# Designing a minibinder against a Flavobacteriales DUF2490 protein

The target is a DUF2490 domain-containing protein from a Flavobacteriales bacterium, possibly one domain of a longer chain.

Target sequence: MKKILNSILLVFIFSYSGFSQQSDFQNWTSFRLSQKIYKRTNLYVKEGLRFRENSSILSKVFTDVKISHRIKKTDLKLSIGYRFADSYKLDFSSEYVNRYYFDFSSEYKFKRFSFSMRDRIQIQGNNSSYSPLFRQKLDVSYNVRKTPFEPFFQFEYFLNFEEQFEKLRYTLGFSYPIHKKVNANIFYRIQQELNESNPENLYILGSSFSYKL

The site is a largely hydrophobic stretch of strands, including Leu76, Leu78, Phe102, Phe104, Ile121, Phe134 and Leu159, with the acidic Asp119 among them. Loops carrying Ile71 and Phe161 flank it. The binder has 73 residues in two helices.

Starting binder: DKQAELIMKLIHDYGVLKVLKFKIIFVKIKIKEKKAKGESTEEDEERYKELMKRLFETVEKIFENSIELLKLN

A model of the two together, with the target as the first chain:
Amino acid sequence: MKKILNSILLVFIFSYSGFSQQSDFQNWTSFRLSQKIYKRTNLYVKEGLRFRENSSILSKVFTDVKISHRIKKTDLKLSIGYRFADSYKLDFSSEYVNRYYFDFSSEYKFKRFSFSMRDRIQIQGNNSSYSPLFRQKLDVSYNVRKTPFEPFFQFEYFLNFEEQFEKLRYTLGFSYPIHKKVNANIFYRIQQELNESNPENLYILGSSFSYKL
Amino acid sequence: DKQAELIMKLIHDYGVLKVLKFKIIFVKIKIKEKKAKGESTEEDEERYKELMKRLFETVEKIFENSIELLKLN
């Protein structure tokens, strides 16, 4: 445990100290519906909103549709999905972005800890060009005794096939079951955007809501 | 069994994918540093091309084995 915690701390220290970047404060909010549509098969529809410039300007609205299938007799899942996003520049012009993705994911519980991993291969772009990317999200959550609040931590890295790094993402938050079919998260996120021409650090306060039909 | 074999192949190939991507990152960093110093990068750029080829081949295997696994489900 100490070695894992020290490794996480070192990643944060290295990432923060290694880069001089511009910064922005944002708010991210999303809603997700899920429904079982076939044995071991679920449909997910997600709507997201993102605000930039100290959370004052709507910067992105997206719709995401995913179908996920759990492999028989395992906790492994294969998923395919599509996202359509409308991104707004400061001059109010918009850019449409399409994303197609494939996920391989797993969950593992040990005592009060829940671990999950999601590997994603995606292409994203528009009529002009599409960019292939690999990303991995690692998640750990803890079932705290005597409270329904579950703290969680996520780390995600994004590796463009044709570039070095695109993004690093760190998230700390809490999950709360509002209802047996409804879960809510509140989180703080740091995202380091390692674009060569305009690197930027994003500081995000966010919330997400999941409804199981 | 055949499902277990395919799952092991997928786990292996995603592992290979991750290793290849980190190797590509280090090769690109090395190329960038050498260019800043005015040093030759020909050998490193050839290594980069080889790693990229293996990366896309690994993605192809992942898709093929994923399809075969879904056929069993």

All structures and binding changes here are computed, and none has been checked by measurement. Substitutions always refer to the binder, and each variant is compared with the baseline, the best design up to that point.

## The Glu162 loop and the binder's C-terminus

Variant 1 combines F22W and K28M, and is predicted to bind much worse. Binder Lys28, in helix 1, donates a hydrogen bond to the backbone of target Glu162, which a methionine side chain cannot do. Phe22 has no stable contact at this stage. The variant cannot be placed reliably, so either the missing donor or the bulkier tryptophan could be responsible.

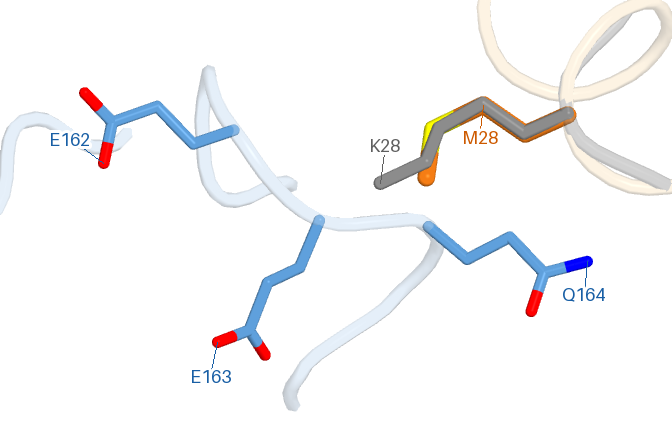
K28M overlaid on the earlier pose, with the old side chain gray, the new one orange, and target Glu162, Glu163 and Gln164 blue. Each close-up shows one of several predicted models, with close polar atoms joined by dashes; the text goes by what most predictions agree on, which may be fewer bonds.

With K18F, F56V and N73E, variant 2 is far inferior by the score. Binder Lys18 forms a salt bridge with target Asp119 and lies against Phe134, and phenylalanine cannot supply that charge. Valine shrinks the helix 2 side chain that meets target Phe161, while glutamate replaces the terminal asparagine that hydrogen-bonds to the backbone of target Lys72. With no dependable pose, these effects cannot be separated.

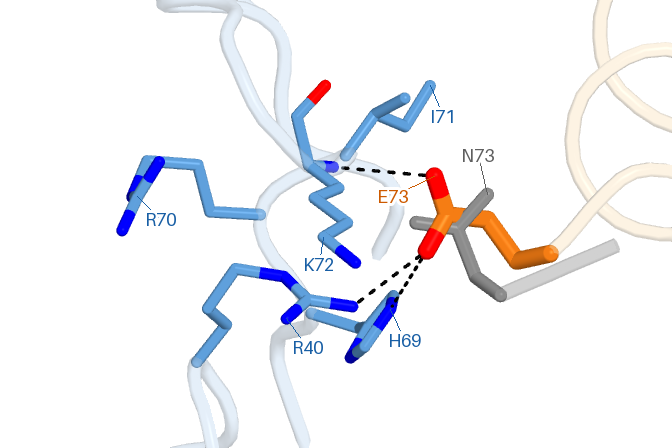
N73E beside target Arg40, His69, Arg70, Ile71 and Lys72.

Variant 3 carries I29L and N73T, and predicted binding is essentially unchanged. Position 29 stays off the interface. The pose shifts, and Thr73 meets target Ile4 in place of the asparagine's partners His69, Ile71 and Lys72. Those terminal contacts appear replaceable, but the starting design remains the baseline.

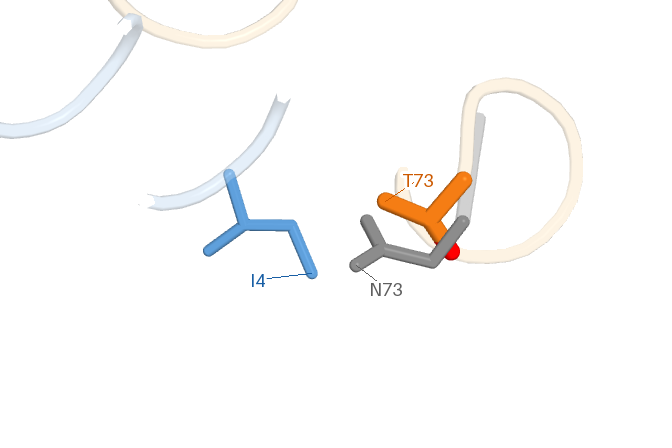
N73T near target Ile4, with the old binder overlaid on the new pose.

## Helix 1 along the strands

Variant 4 introduces D13L and E43K, and the modelled interaction gets stronger. Neither position, one in each helix, holds a target contact before or after, so contacts do not explain the gain. Leucine favors a helix more than aspartate does, and the pair removes two negative charges, so an indirect effect is plausible. Both substitutions enter the baseline.

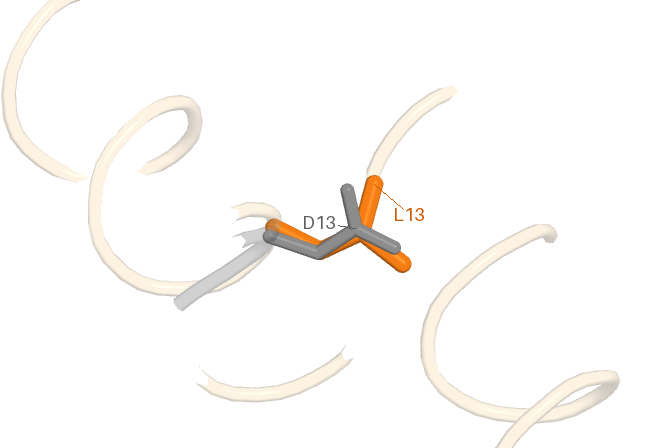
D13L, with no target residue close enough to be drawn.

In variant 5, K18E and L69Q, predicted binding is sharply reduced. Glutamate puts a negative charge where binder Lys18 pairs with target Asp119, and glutamine makes the helix 2 contact with target Ile71 more polar. No reliable pose emerges. Both replacements of Lys18 give up its positive charge, which suggests that the salt bridge matters, though neither comes alone.

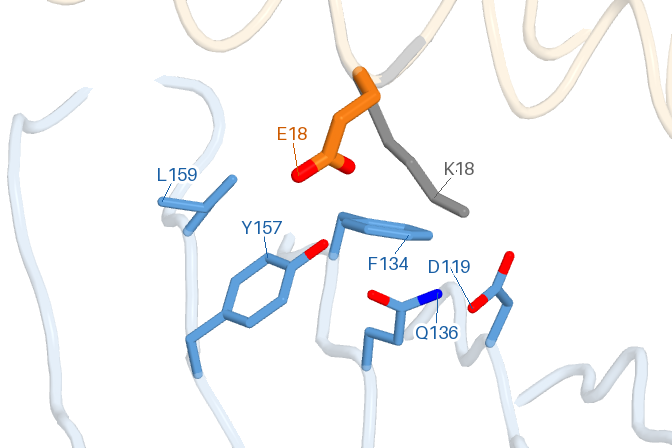
K18E overlaid on the earlier pose, near target Asp119, Phe134 and Leu159.

L20N, K21M and L70E make variant 6, which is predicted to bind far worse. The binder adopts a different pose, where the previously uninvolved position 20 hydrogen-bonds to target Glu163. Met21 keeps neither the lysine's packing on target Leu159 and Phe161 nor its hydrogen bonds to that loop's backbone. Binder Glu70 loses the leucine's contacts with target His69 and Leu78. The new hydrogen bond apparently cannot make up for these losses.

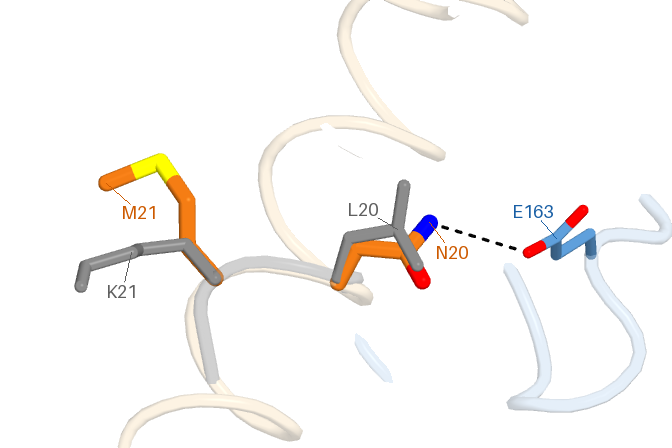
K21M and L20N with target Glu163, the old binder overlaid on the new pose.

## Around Phe161 and Ile121

For variant 7, S40N plus M52R, the modelled interaction gets weaker. Position 40, in the binder's connecting loop, stays clear of the target. Met52 in helix 2 rests against target Phe161 and Glu162, whereas arginine only grazes them, and binder Leu70 also loses target His69. A flexible hydrophobic side chain probably suits this spot better than a charged one, despite the nearby glutamate.

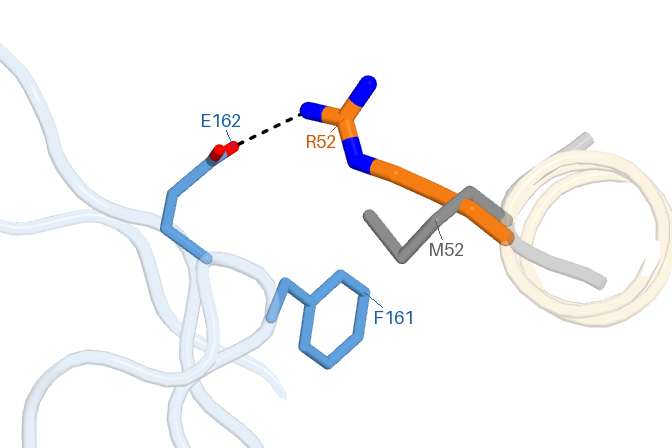
M52R beside target Phe161 and Glu162.

Variant 8, with L17H, L72I and N73V, is inferior by the score. Binder Leu17 covers target Ile121 and Phe134, but the more polar histidine holds neither in the altered pose. Binder Ile72 loses a backbone hydrogen bond to target Lys72, and Val73 trades the asparagine's contacts for target Ile4. Variant 3 tolerates a similar terminal trade, so Leu17 is a reasonable suspect, although it is not isolated.

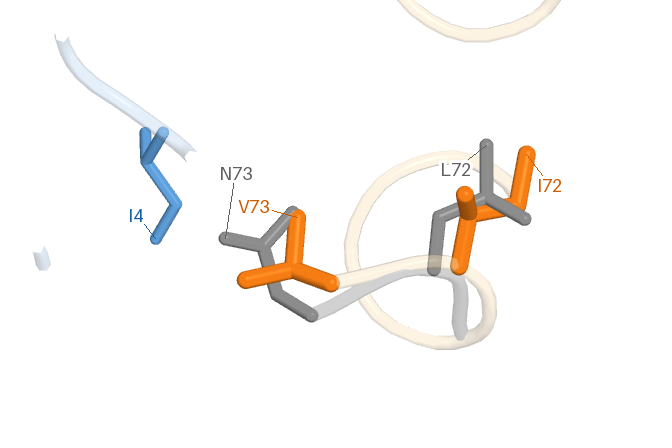
N73V and L72I with target Ile4, the old binder overlaid on the new pose.

Variant 9 brings together K21M, K37L and S40N, and predicted binding is improved. Met21 keeps the packing on target Leu159 and Phe161 while giving up the lysine's backbone hydrogen bonds, so a nonpolar chain seems sufficient here. Binder positions 37 and 40 make no lasting contact, but binder Lys32 regains the salt bridge to target Glu196 seen in the starting design.

No single substitution can take the credit. K21M and S40N each also occur in an inferior variant, which shows how much accompanying changes can matter. All three are carried forward.

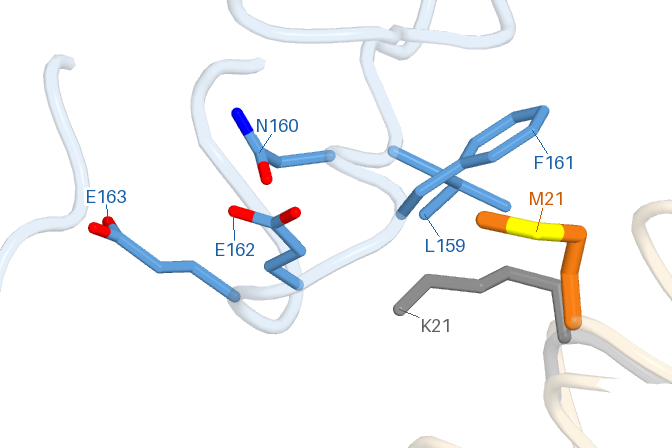
K21M beside the target segment from Leu159 to Glu163.

## The Phe104 patch and the binder's N-terminus

Variant 10 has Y14N, V27A and K28E, and the modelled interaction gets much weaker. Binder Tyr14, in helix 1, spans target Phe104, Asp119, Ile121 and Phe134, an area asparagine is too small to cover. Glu28 cannot donate the lysine's hydrogen bond to the target Glu162 backbone, and it brings like charges together. Val27 has no regular partner on the target. The variant's placement is uncertain.

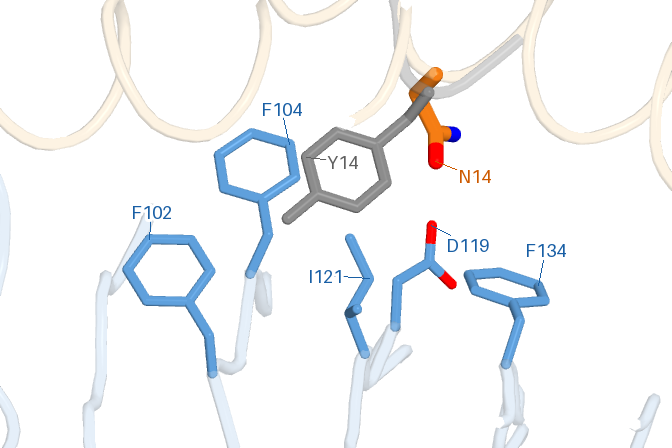
Y14N overlaid on the earlier pose, among target Phe104, Asp119, Ile121 and Phe134.

D1G, Y14N and E60D, in variant 11, leave the design far inferior by the score. Again there is no trustworthy pose. Binder Asp1 and Glu60 lie outside the interface, making the loss of the tyrosine ring the likeliest cause, though aspartate could also weaken helix 2.

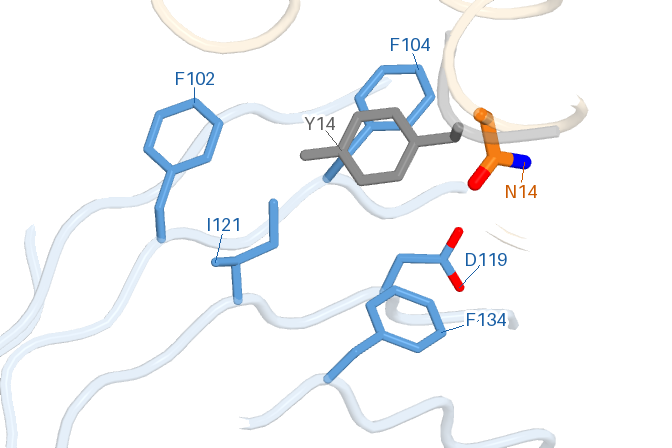
Y14N overlaid on the earlier pose, with target Phe102, Phe104, Asp119, Ile121 and Phe134.

Variant 12 pairs Q3I with L20N, and predicted binding is greatly reduced. Binder Gln3 lies against target Ile71 and hydrogen-bonds to the backbone of Lys72, a bond the isoleucine side chain cannot make. Leu20 has no persistent target contact, but asparagine there may destabilize helix 1. Without a settled pose, both explanations remain open.

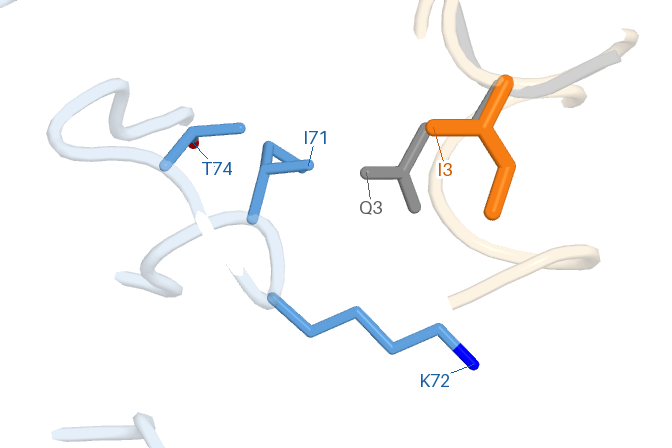
Q3I overlaid on the earlier pose, near target Ile71, Lys72 and Thr74.

Variant 13, Y14M with M21I, is predicted to bind much worse. Methionine keeps position 14 hydrophobic but lacks the broad ring that covers the target's Phe104 patch. Isoleucine is shorter and more branched than Met21, and may reach target Leu159 and Phe161 less easily. No dependable pose is available to distinguish the two effects.

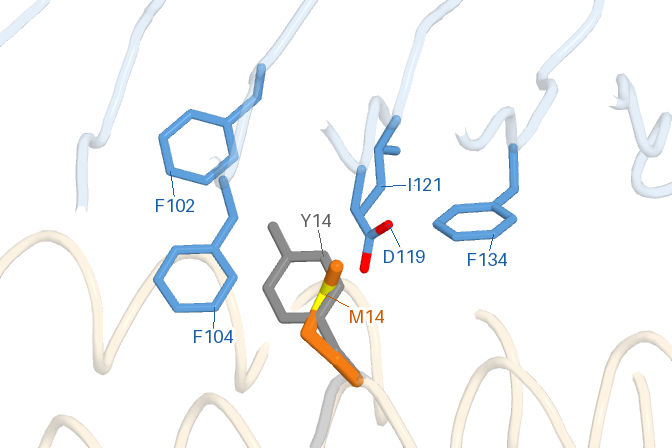
Y14M overlaid on the earlier pose, among target Phe104, Asp119, Ile121 and Phe134.

## The Leu78 and Gln164 edges

With I29L and S66W in variant 14, predicted binding is about the same. Binder Leu29 settles against target Gln164, which isoleucine only brushes. In helix 2, Ser66 touches target Phe102, and tryptophan extends that contact to Leu78, Ser79 and Asp103. Binder Phe63 also gains target Ile121.

Meanwhile, binder Tyr14, Ile25 and Val59 lose target Phe134, Gln164 and Ile121, respectively. The gains and losses seem to cancel, and the baseline stays as it is.

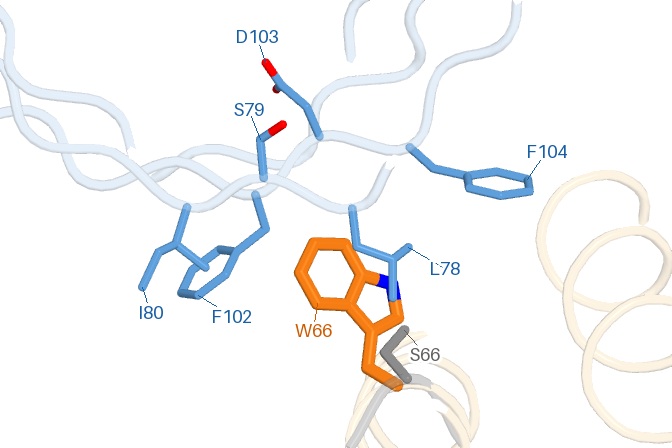
S66W beside target Leu78, Ser79, Phe102 and Asp103.

Variant 15 makes I11V and L70S, and the modelled interaction gets far weaker. Both shorten hydrophobic side chains: binder Ile11 sits on target Phe104, and binder Leu70 on target His69 and Leu78. The pose is unresolved, but reduced coverage of these surfaces is a plausible cause.

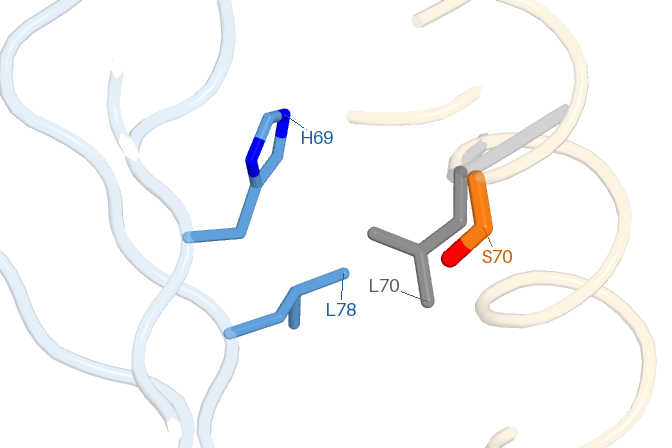
L70S overlaid on the earlier pose, near target His69 and Leu78.

In variant 16, L20N and L70E, predicted binding is heavily reduced. Glutamate would place a charge against target Leu78, while asparagine again replaces a helix-favoring leucine outside the interface. No convincing pose results. This pair also occurs in variant 6, so it could account for that loss without K21M.

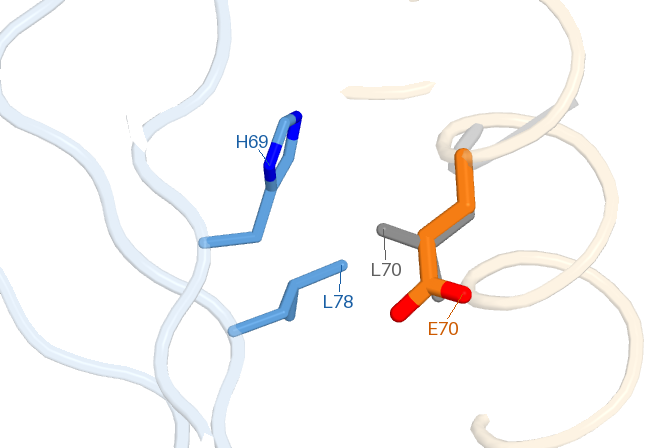
L70E overlaid on the earlier pose, near target His69 and Leu78.

Variant 17 combines K28E, K30R and A36E, and is far inferior by the score. Of these helix 1 residues, only Lys28 has steady contacts, with the target's Glu162 backbone and Gln164. The variant cannot be positioned reliably. Like the methionine tried earlier, glutamate lacks a side-chain donor, which may explain the loss.

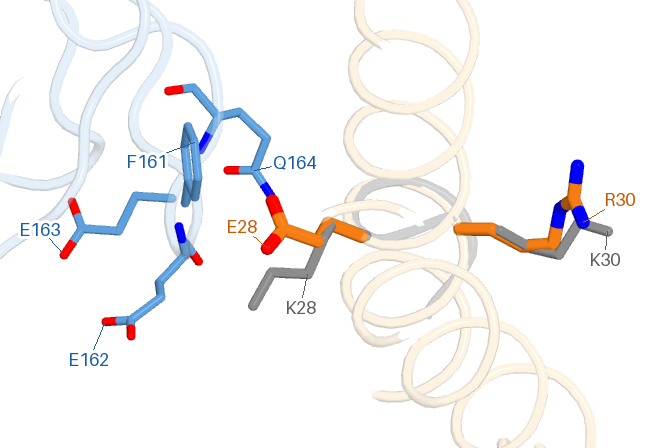
K28E and K30R overlaid on the earlier pose, near target Phe161 to Gln164.

## What the predictions favor at this site

The best design is variant 9, carrying D13L, K21M, K37L, S40N and E43K. It has a confidently modelled interface and is predicted to bind much better than the start.

Final binder: DKQAELIMKLIHLYGVLKVLMFKIIFVKIKIKEKKALGENTEKDEERYKELMKRLFETVEKIFENSIELLKLN

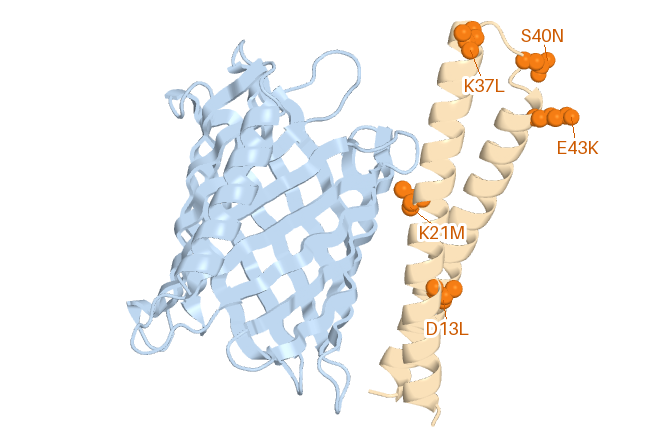
The final complex, with the target pale blue, the binder pale orange, and side chains that differ from the start as orange spheres.

The predictions favor continuous hydrophobic coverage of the strands. On binder helix 1, that means a broad aromatic ring at position 14, flanked by Ile11 and Leu17, over target Phe104, Ile121 and Phe134. Met21, Phe22 and Ile25 continue the surface toward target Leu159, Phe161 and Phe165. On helix 2, Met52, Leu55, Phe56 and Val59 gather around target Phe161, while Leu69 and Leu70 cover target Ile71 and Leu78.

The favored polar contacts are binder Lys18 to target Asp119, Lys32 to Glu196, Lys28 to the Glu162 backbone, and Gln3 to the Lys72 backbone.

The predictions argue against removing the ring at binder position 14, losing the lysines at 18 and 28, placing polar or charged side chains at 17, 52 or 70, and putting asparagine at 20. These cautions are inferences from combined substitutions. Extra bulk at 66 and threonine at 73 appear tolerated, without a predicted gain. Positions outside the interface also deserve attention, since one predicted improvement comes entirely from them.